User: Which surface of its target, an ArsR family transcriptional regulator from Nitratidesulfovibrio, does this nanobody cover?

Target: METKHAVTLFEALSSGTRLELFRLLIRHAPEGLVAGDIARLLGISASNLSFHLKALVHAGLITVEKEGKFLRYRAEIPLMLDLIAYLTSECCSGNPEQCQNFRKASKVVPQVLPENA

Starting nanobody: QVQLVESGGGLVQAGGSLRLSCAASGSISSILLMGWYRQAPGKQRELVATIGIFGLIAYADSVKGRFTISRDNAKNTVYLQMNSLKPEDTAVYYCRHLIYGDGITTRYWGQGTQVTVSS

This is the structural model for those sequences.
Amino acid sequence: METKHAVTLFEALSSGTRLELFRLLIRHAPEGLVAGDIARLLGISASNLSFHLKALVHAGLITVEKEGKFLRYRAEIPLMLDLIAYLTSECCSGNPEQCQNFRKASKVVPQVLPENA
Amino acid sequence: QVQLVESGGGLVQAGGSLRLSCAASGSISSILLMGWYRQAPGKQRELVATIGIFGLIAYADSVKGRFTISRDNAKNTVYLQMNSLKPEDTAVYYCRHLIYGDGITTRYWGQGTQVTVSS
Repeated sequence: METKHAVTLFEALSSGTRLELFRLLIRHAPEGLVAGDIARLLGISASNLSFHLKALVHAGLITVEKEGKFLRYRAEIPLMLDLIAYLTSECCSGNPEQCQNFRKASKVVPQVLPENA
Repeated sequence: QVQLVESGGGLVQAGGSLRLSCAASGSISSILLMGWYRQAPGKQRELVATIGIFGLIAYADSVKGRFTISRDNAKNTVYLQMNSLKPEDTAVYYCRHLIYGDGITTRYWGQGTQVTVSS
């Protein structure tokens, strides 16, 4: 069950455009962006953008909210962090000494990440 | 169709405790993210706590150490235990879930439950 959902999330991110799109929304969190601004910032057509937004929404990595005539998209940061934790949850459990070296080399550690939003 | 129903709100003295519940009912394959948000008068709705399908729990800084989120997957229910309540915790508390079904993930909100903490 968990592996199936993790695969679905990674499949949604398996596109250069969708990676750039997701990272754009991360950079503009928590406010998000309206569809027109996303299209302009990524330099892609509205129809191409709509295709990619649907894939990310269907997977749950972003959400959409109607603001009058506009649609605003936001990254689901808690789900993204949950997926990363899934990948790393049992890191080096048989070799704690090796994990310490990897942890020292990492630029991403729990205490340097912002509080889980 | 999915419905989220919050319960457990009320009036409590500062320093007191409340336990909120949010039961999800309807056609549910899986819940990717369970969460609690709150909105105080005149303020924007803010994240309080989340628990993800893979088990990660996150809290807003203002509630860490005082609030505990938990779940009962058999009942599709999420809980928020609120201890050491302060007047600034006064708000309408909403549950919000991301629920997967029929090939898509949909966001749902509950109706909200009022929490009032008197000084």

Expert: It covers a mostly helical surface around target H5, H58 and the stretch from E76 to Y86. Nanobody numbering is sequential, and each variant edits the best binder so far, called the template. All structures and outcomes here are computed predictions, untested by experiment.

User: What does L33E+I57V do?

Expert: Binder L33 in CDR1 rests against target P78, while binder I57 has no lasting contact. Predicted binding is greatly reduced, and the variant cannot be placed reliably. A charge beside proline may be unfavorable, but this pair does not separate the edits.

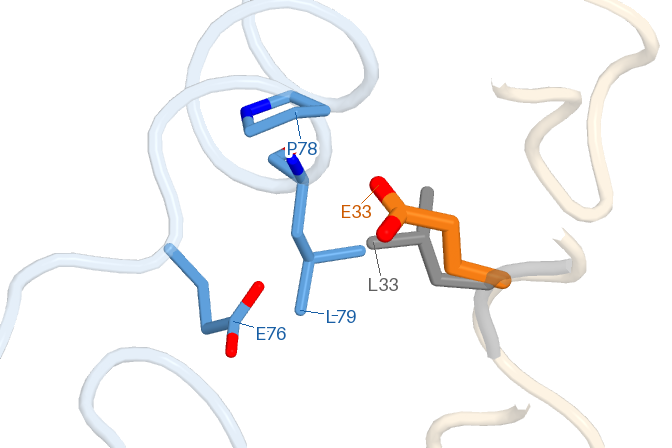
L33E, overlaid on the template's pose near target E76, P78 and L79, with the old side chain gray, the new orange and target residues blue. Here and below, any dashes link polar atoms that lie close in one sampled model; the text goes by what most predictions agree on, which may be fewer bonds.

User: And Y100R?

Expert: Binder Y100 in CDR3 lies against target H5. The variant is a better predicted binder and becomes the template. Arginine hydrogen bonds to the backbone of target H58 and A59, which probably outweighs losing contacts with target H5.

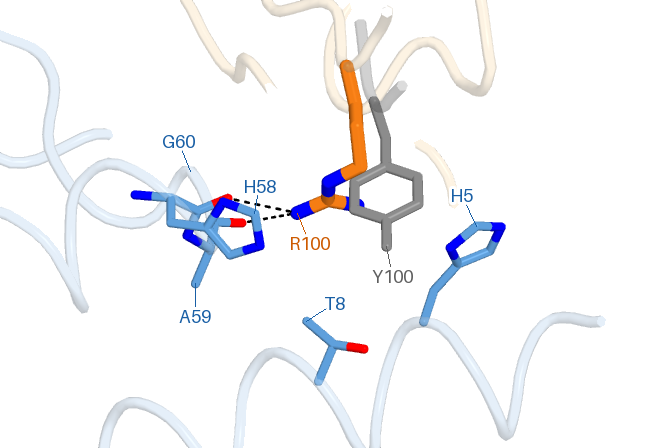
Y100R near target H5, H58 and A59.

User: What about T105V?

Expert: Binder T105 in CDR3 touches target H58 and hydrogen bonds to its backbone. Predicted binding is essentially unchanged, so threonine stays. Valine lacks the hydroxyl but meets target G60, perhaps compensating.

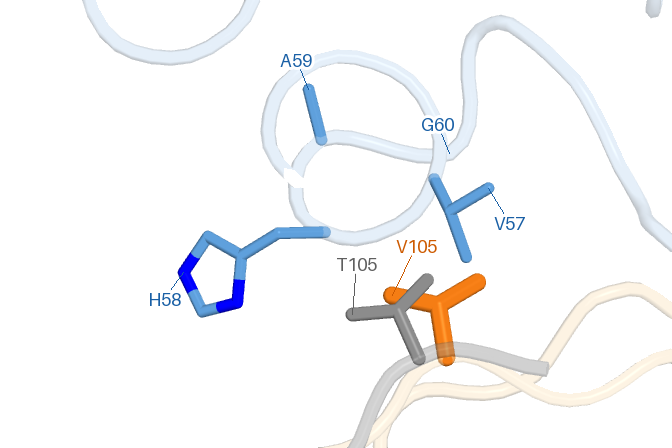
T105V near target H58, A59 and G60.

User: How does R96H fare?

Expert: Binder R96 in CDR3 forms a salt bridge with target E76. The edit is predicted to weaken binding. Histidine, shorter and mostly neutral, holds no contact. Binder R107 switches from target E65 to E76, apparently an inadequate substitute.

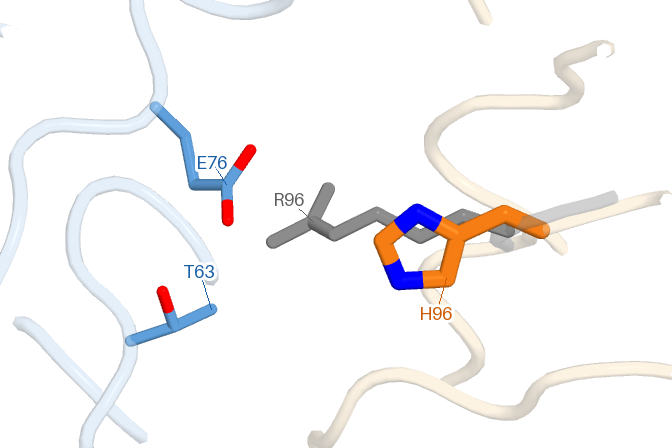
R96H near target T63 and E76.

User: And F54Y+G103P?

Expert: Binder F54 in CDR2 nestles among target E2, H5, A6, L9, D82, L83 and Y86, while binder G103 in CDR3 grazes target H58. This is a much poorer predicted binder, with no dependable placement. Burying a hydroxyl or stiffening the loop could each be responsible.

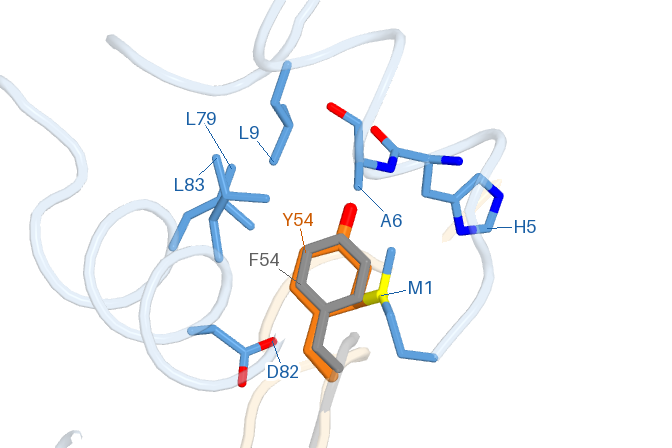
F54Y among target H5, A6, L9, D82 and L83.

User: What happens with F54W+R100L?

Expert: Binder F54 fills that pocket, and binder R100 bonds to the backbone of target H58 and A59. Predicted binding is sharply reduced, and the arrangement becomes uncertain. Tryptophan may be too bulky, and leucine's side chain cannot hydrogen bond, so either could matter.

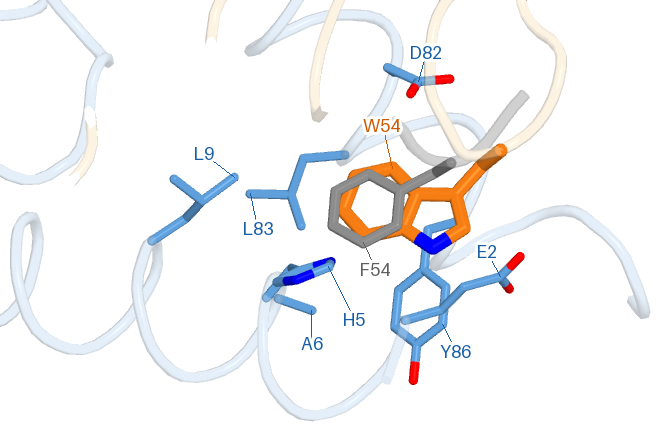
F54W among target H5, L9, L83 and Y86.

User: What about L33E alone?

Expert: It replaces the leucine against target P78 and is predicted to weaken binding severely. No reliable complex emerges. This edit therefore suffices for a large loss, plausibly because it puts an acid on a nonpolar patch near target E76.

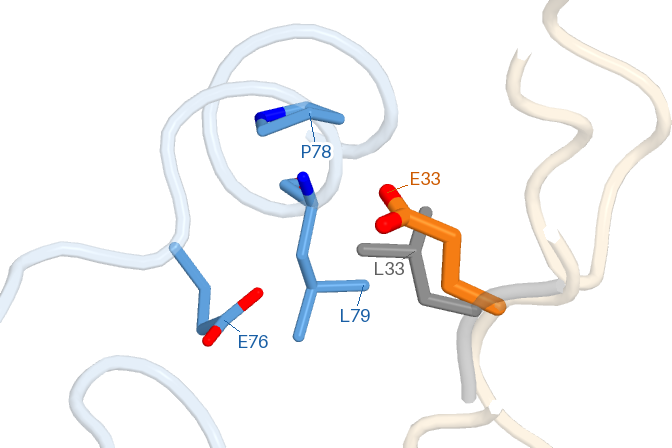
L33E overlaid on the template's pose near target E76, P78 and L79.

User: And A58I+R107A?

Expert: Binder A58 in CDR2 has no stable contact, while binder R107 in CDR3 pairs with target E65 and bonds to the target V64 backbone. Predicted binding is improved, and both edits enter the template. Binder I58 reaches target P78, binder A107 brushes target T63, and binder L56 gains target Q111. Added nonpolar contact may help, though this variant isolates neither edit.

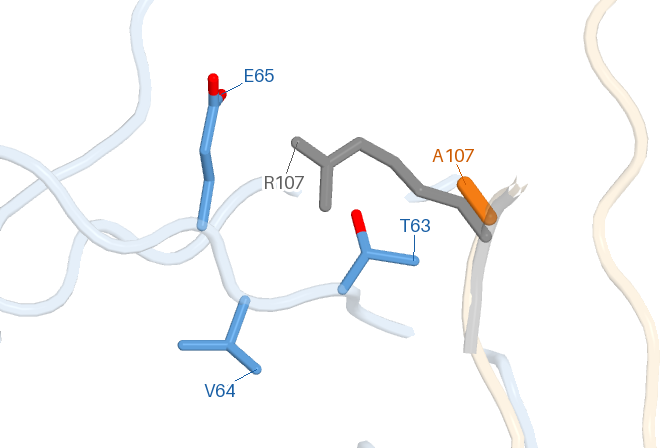
R107A near target T63, V64 and E65.

User: How does S30T+T50K fare?

Expert: Binder S30 in CDR1 skims target H5, and binder T50 in CDR2 touches target P78. The variant is a far poorer predicted binder. The new residues meet the same partners, and binder L56 loses target Q111, which explains little. Partly burying lysine's charge is one possible cost.

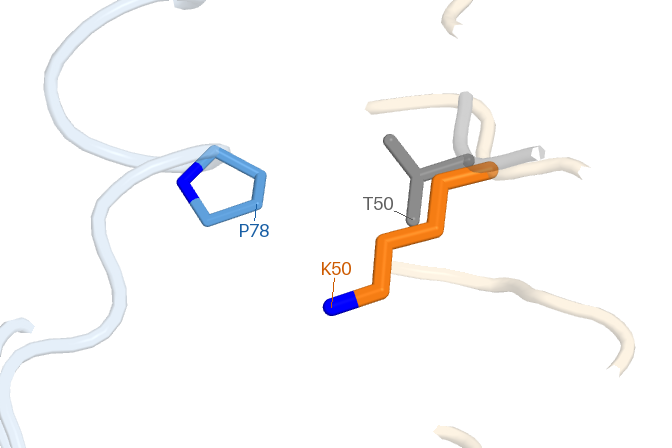
T50K beside target P78.

User: What does L32V do?

Expert: Binder L32 in CDR1 leans on target L79. Predicted binding is reduced. Valine still reaches that leucine, but binder L33 loses target E76 and L79, and CDR3 contacts shift. The shorter, branched side chain may reseat CDR1.

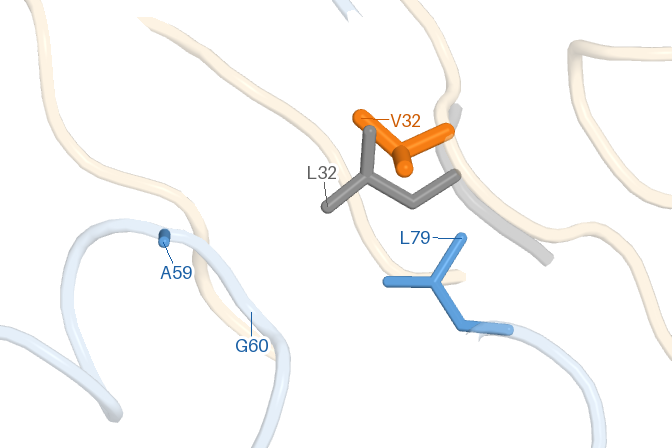
L32V near target A59, G60 and L79.

User: And I53Y+F54H?

Expert: Binder I53 touches target H5 beside the pocket holding binder F54. The pair is predicted to weaken binding greatly. Tyrosine meets target M1 and E2, histidine shifts toward target A85 and S89, and binder G55 and L56 lose their backbone bonds to target D82. CDR2 seems to slip from its seat.

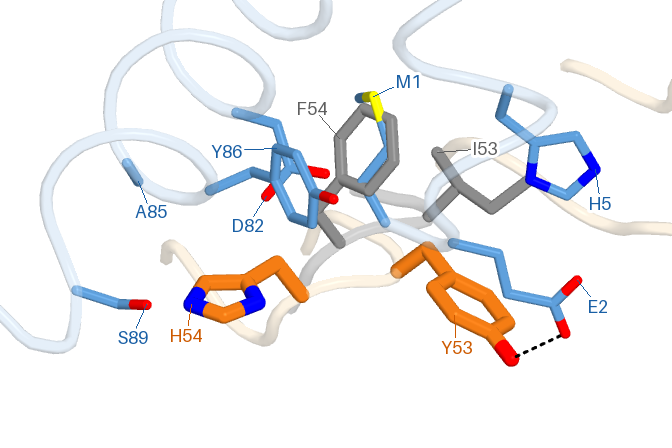
I53Y+F54H near target M1, E2, D82, Y86 and S89.

User: What about the reversal R100Y?

Expert: Binder R100 bonds to the backbone of target H58 and A59. Restoring tyrosine gives a poorer predicted binder. The ring only grazes target H58, supporting the idea that arginine's hydrogen bonds matter.

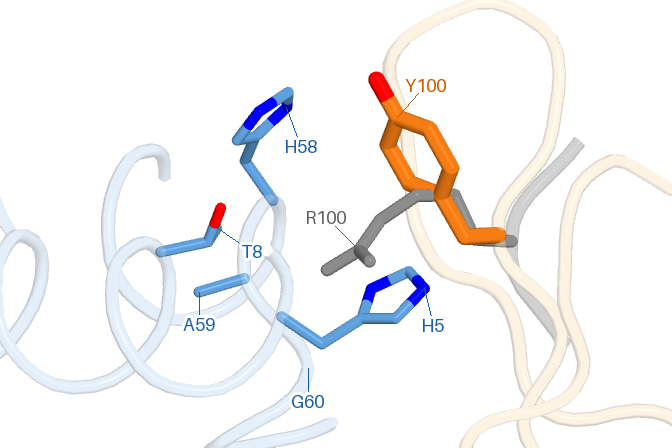
R100Y near target H5, H58 and A59.

User: And I58H?

Expert: Binder I58 sits against target P78. Predicted binding is reduced. The new histidine finds no lasting partner, and binder L33 and L56 also shed contacts, suggesting that isoleucine contributes useful nonpolar cover.

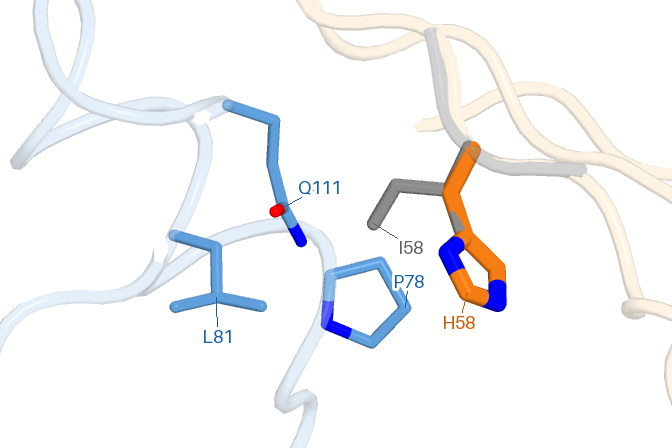
Binder I58H near target P78, L81 and Q111.

User: What happens with I53P+L56E?

Expert: Binder I53 touches target H5, binder L56 touches target L81, D82, A85 and Q111, and both backbones bond to that aspartate. The variant is a much poorer predicted binder. Proline meets target H5 and L79 but cannot donate the backbone bond. Glutamate keeps its bond but loses target L81 and Q111 and brings like charges together. Either edit could be costly.

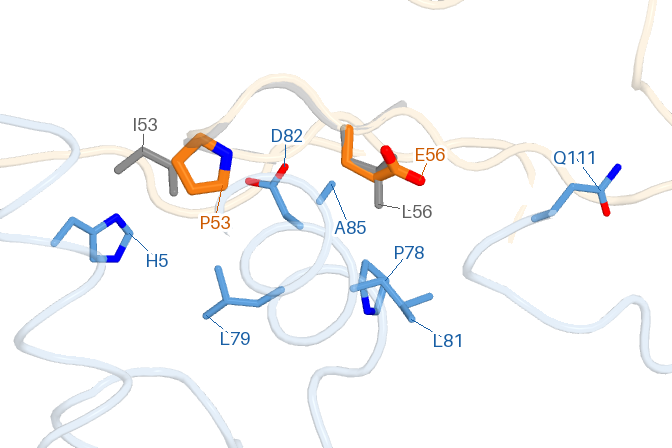
I53P+L56E near target H5, L79, L81 and D82.

User: How does L33F fare?

Expert: In this template, binder L33 spans target E76, P78 and L79. The edit is predicted to weaken binding. Phenylalanine retains only target E76, so shape seems to matter alongside hydrophobicity.

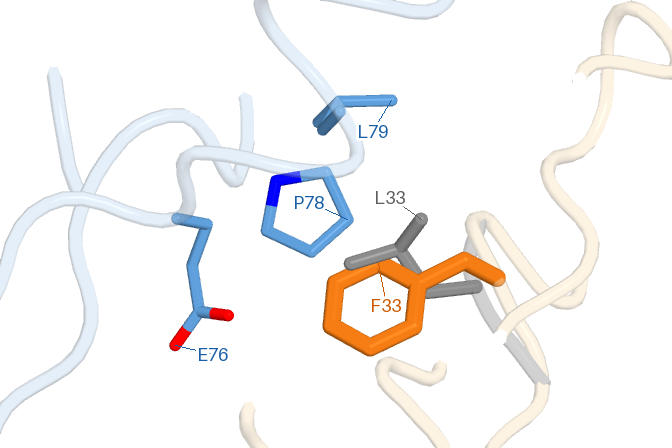
L33F near target E76, P78 and L79.

User: And S30T alone?

Expert: Binder S30 only skims target H5. Predicted binding is about the same, so serine stays. Threonine contacts that histidine more fully without evident benefit. This points to T50K as the likely problem in the earlier pair.

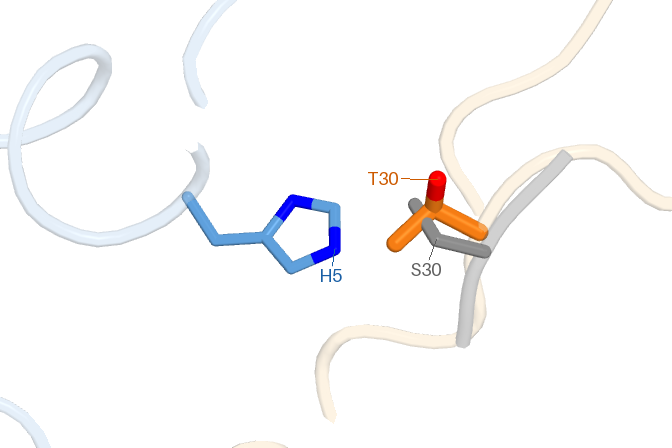
S30T beside target H5.

User: What about S30V+I57Q?

Expert: Binder S30 lies at the edge of target H5, and binder I57 in CDR2 has no regular partner. Predicted binding is effectively unchanged, and the template stays. Valine meets target H5 while glutamine remains free, suggesting tolerant positions.

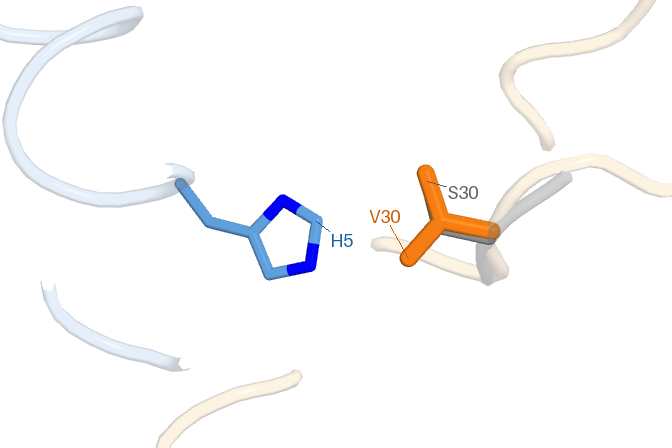
S30V beside target H5.

User: And G52Y+T105Y?

Expert: Binder G52 in CDR2 lightly touches target D82, and binder T105 bonds to target H58. Predicted binding is greatly reduced, with no trustworthy placement. A ring replacing glycine may crowd CDR2, but the other tyrosine could also contribute.

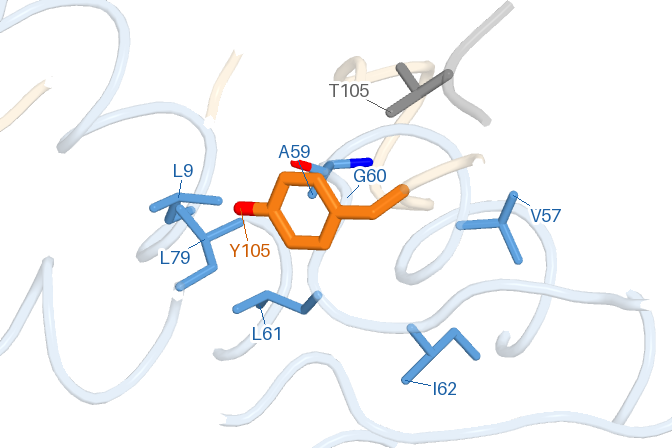
T105Y overlaid on the template's pose near target V57, A59 and G60.

User: What does F54H+T105Y do?

Expert: Binder F54 occupies the pocket, and binder T105 bonds to the target H58 backbone. This is a far poorer predicted binder. Histidine keeps only target D82 and Y86, while tyrosine lies on target A59 and G60 without threonine's bond. Binder R100 also loses its bond to target H58. Both an underfilled pocket and lost hydrogen bonds may count.

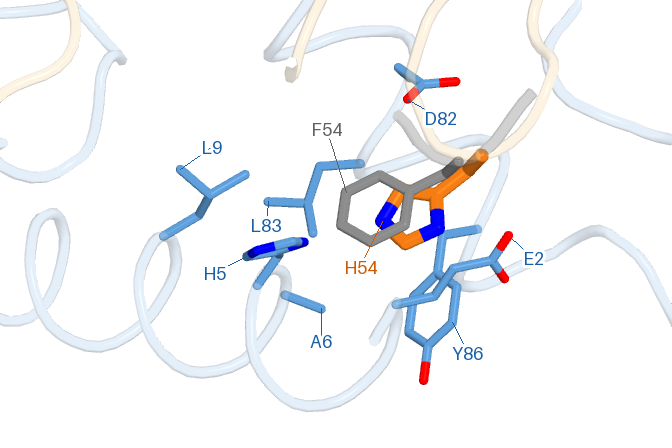
F54H among target H5, L9, D82 and Y86.

User: Which design is best overall?

Expert: Y100R+A58I+R107A is a far better predicted binder than the start, with moderate confidence in its modelled interface.

Its sequence is: QVQLVESGGGLVQAGGSLRLSCAASGSISSILLMGWYRQAPGKQRELVATIGIFGLIIYADSVKGRFTISRDNAKNTVYLQMNSLKPEDTAVYYCRHLIRGDGITTAYWGQGTQVTVSS

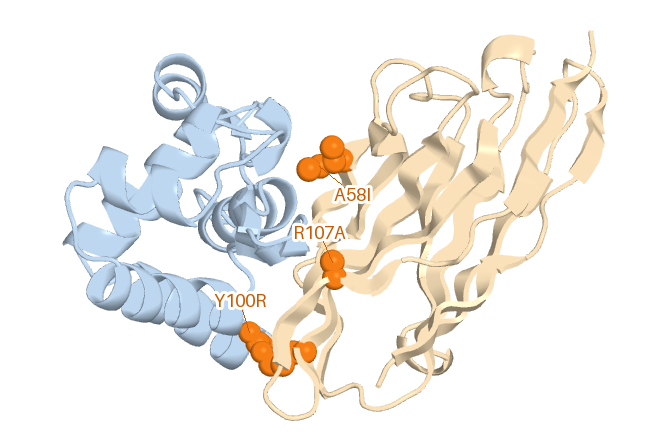
The whole complex, with the target pale blue, the binder pale orange and the side chains from Y100R+A58I+R107A as orange spheres.

User: What does this target want from a binder?

Expert: The predictions favor a CDR2 whose backbone, from I53 to L56, hydrogen bonds to target D82, with binder F54 in the largely nonpolar pocket alongside. Every replacement of that phenylalanine fares much worse, though always with a second edit.

Around target P78, L79 and L81, they favor aliphatic side chains at binder L32, L33, L56 and I58. In CDR3, they favor two arginines, R96 for target E76 and R100 for the backbone of target H58 and A59. Binder positions 30 and 57 tolerate some change, and 105 accepts valine.

They argue against an acid or a phenyl ring at binder position 33, valine at 32, histidine at 58 or 96, and probably lysine at 50. Less certainly, they disfavor added bulk, proline or negative charge in the binder loop that grips target D82.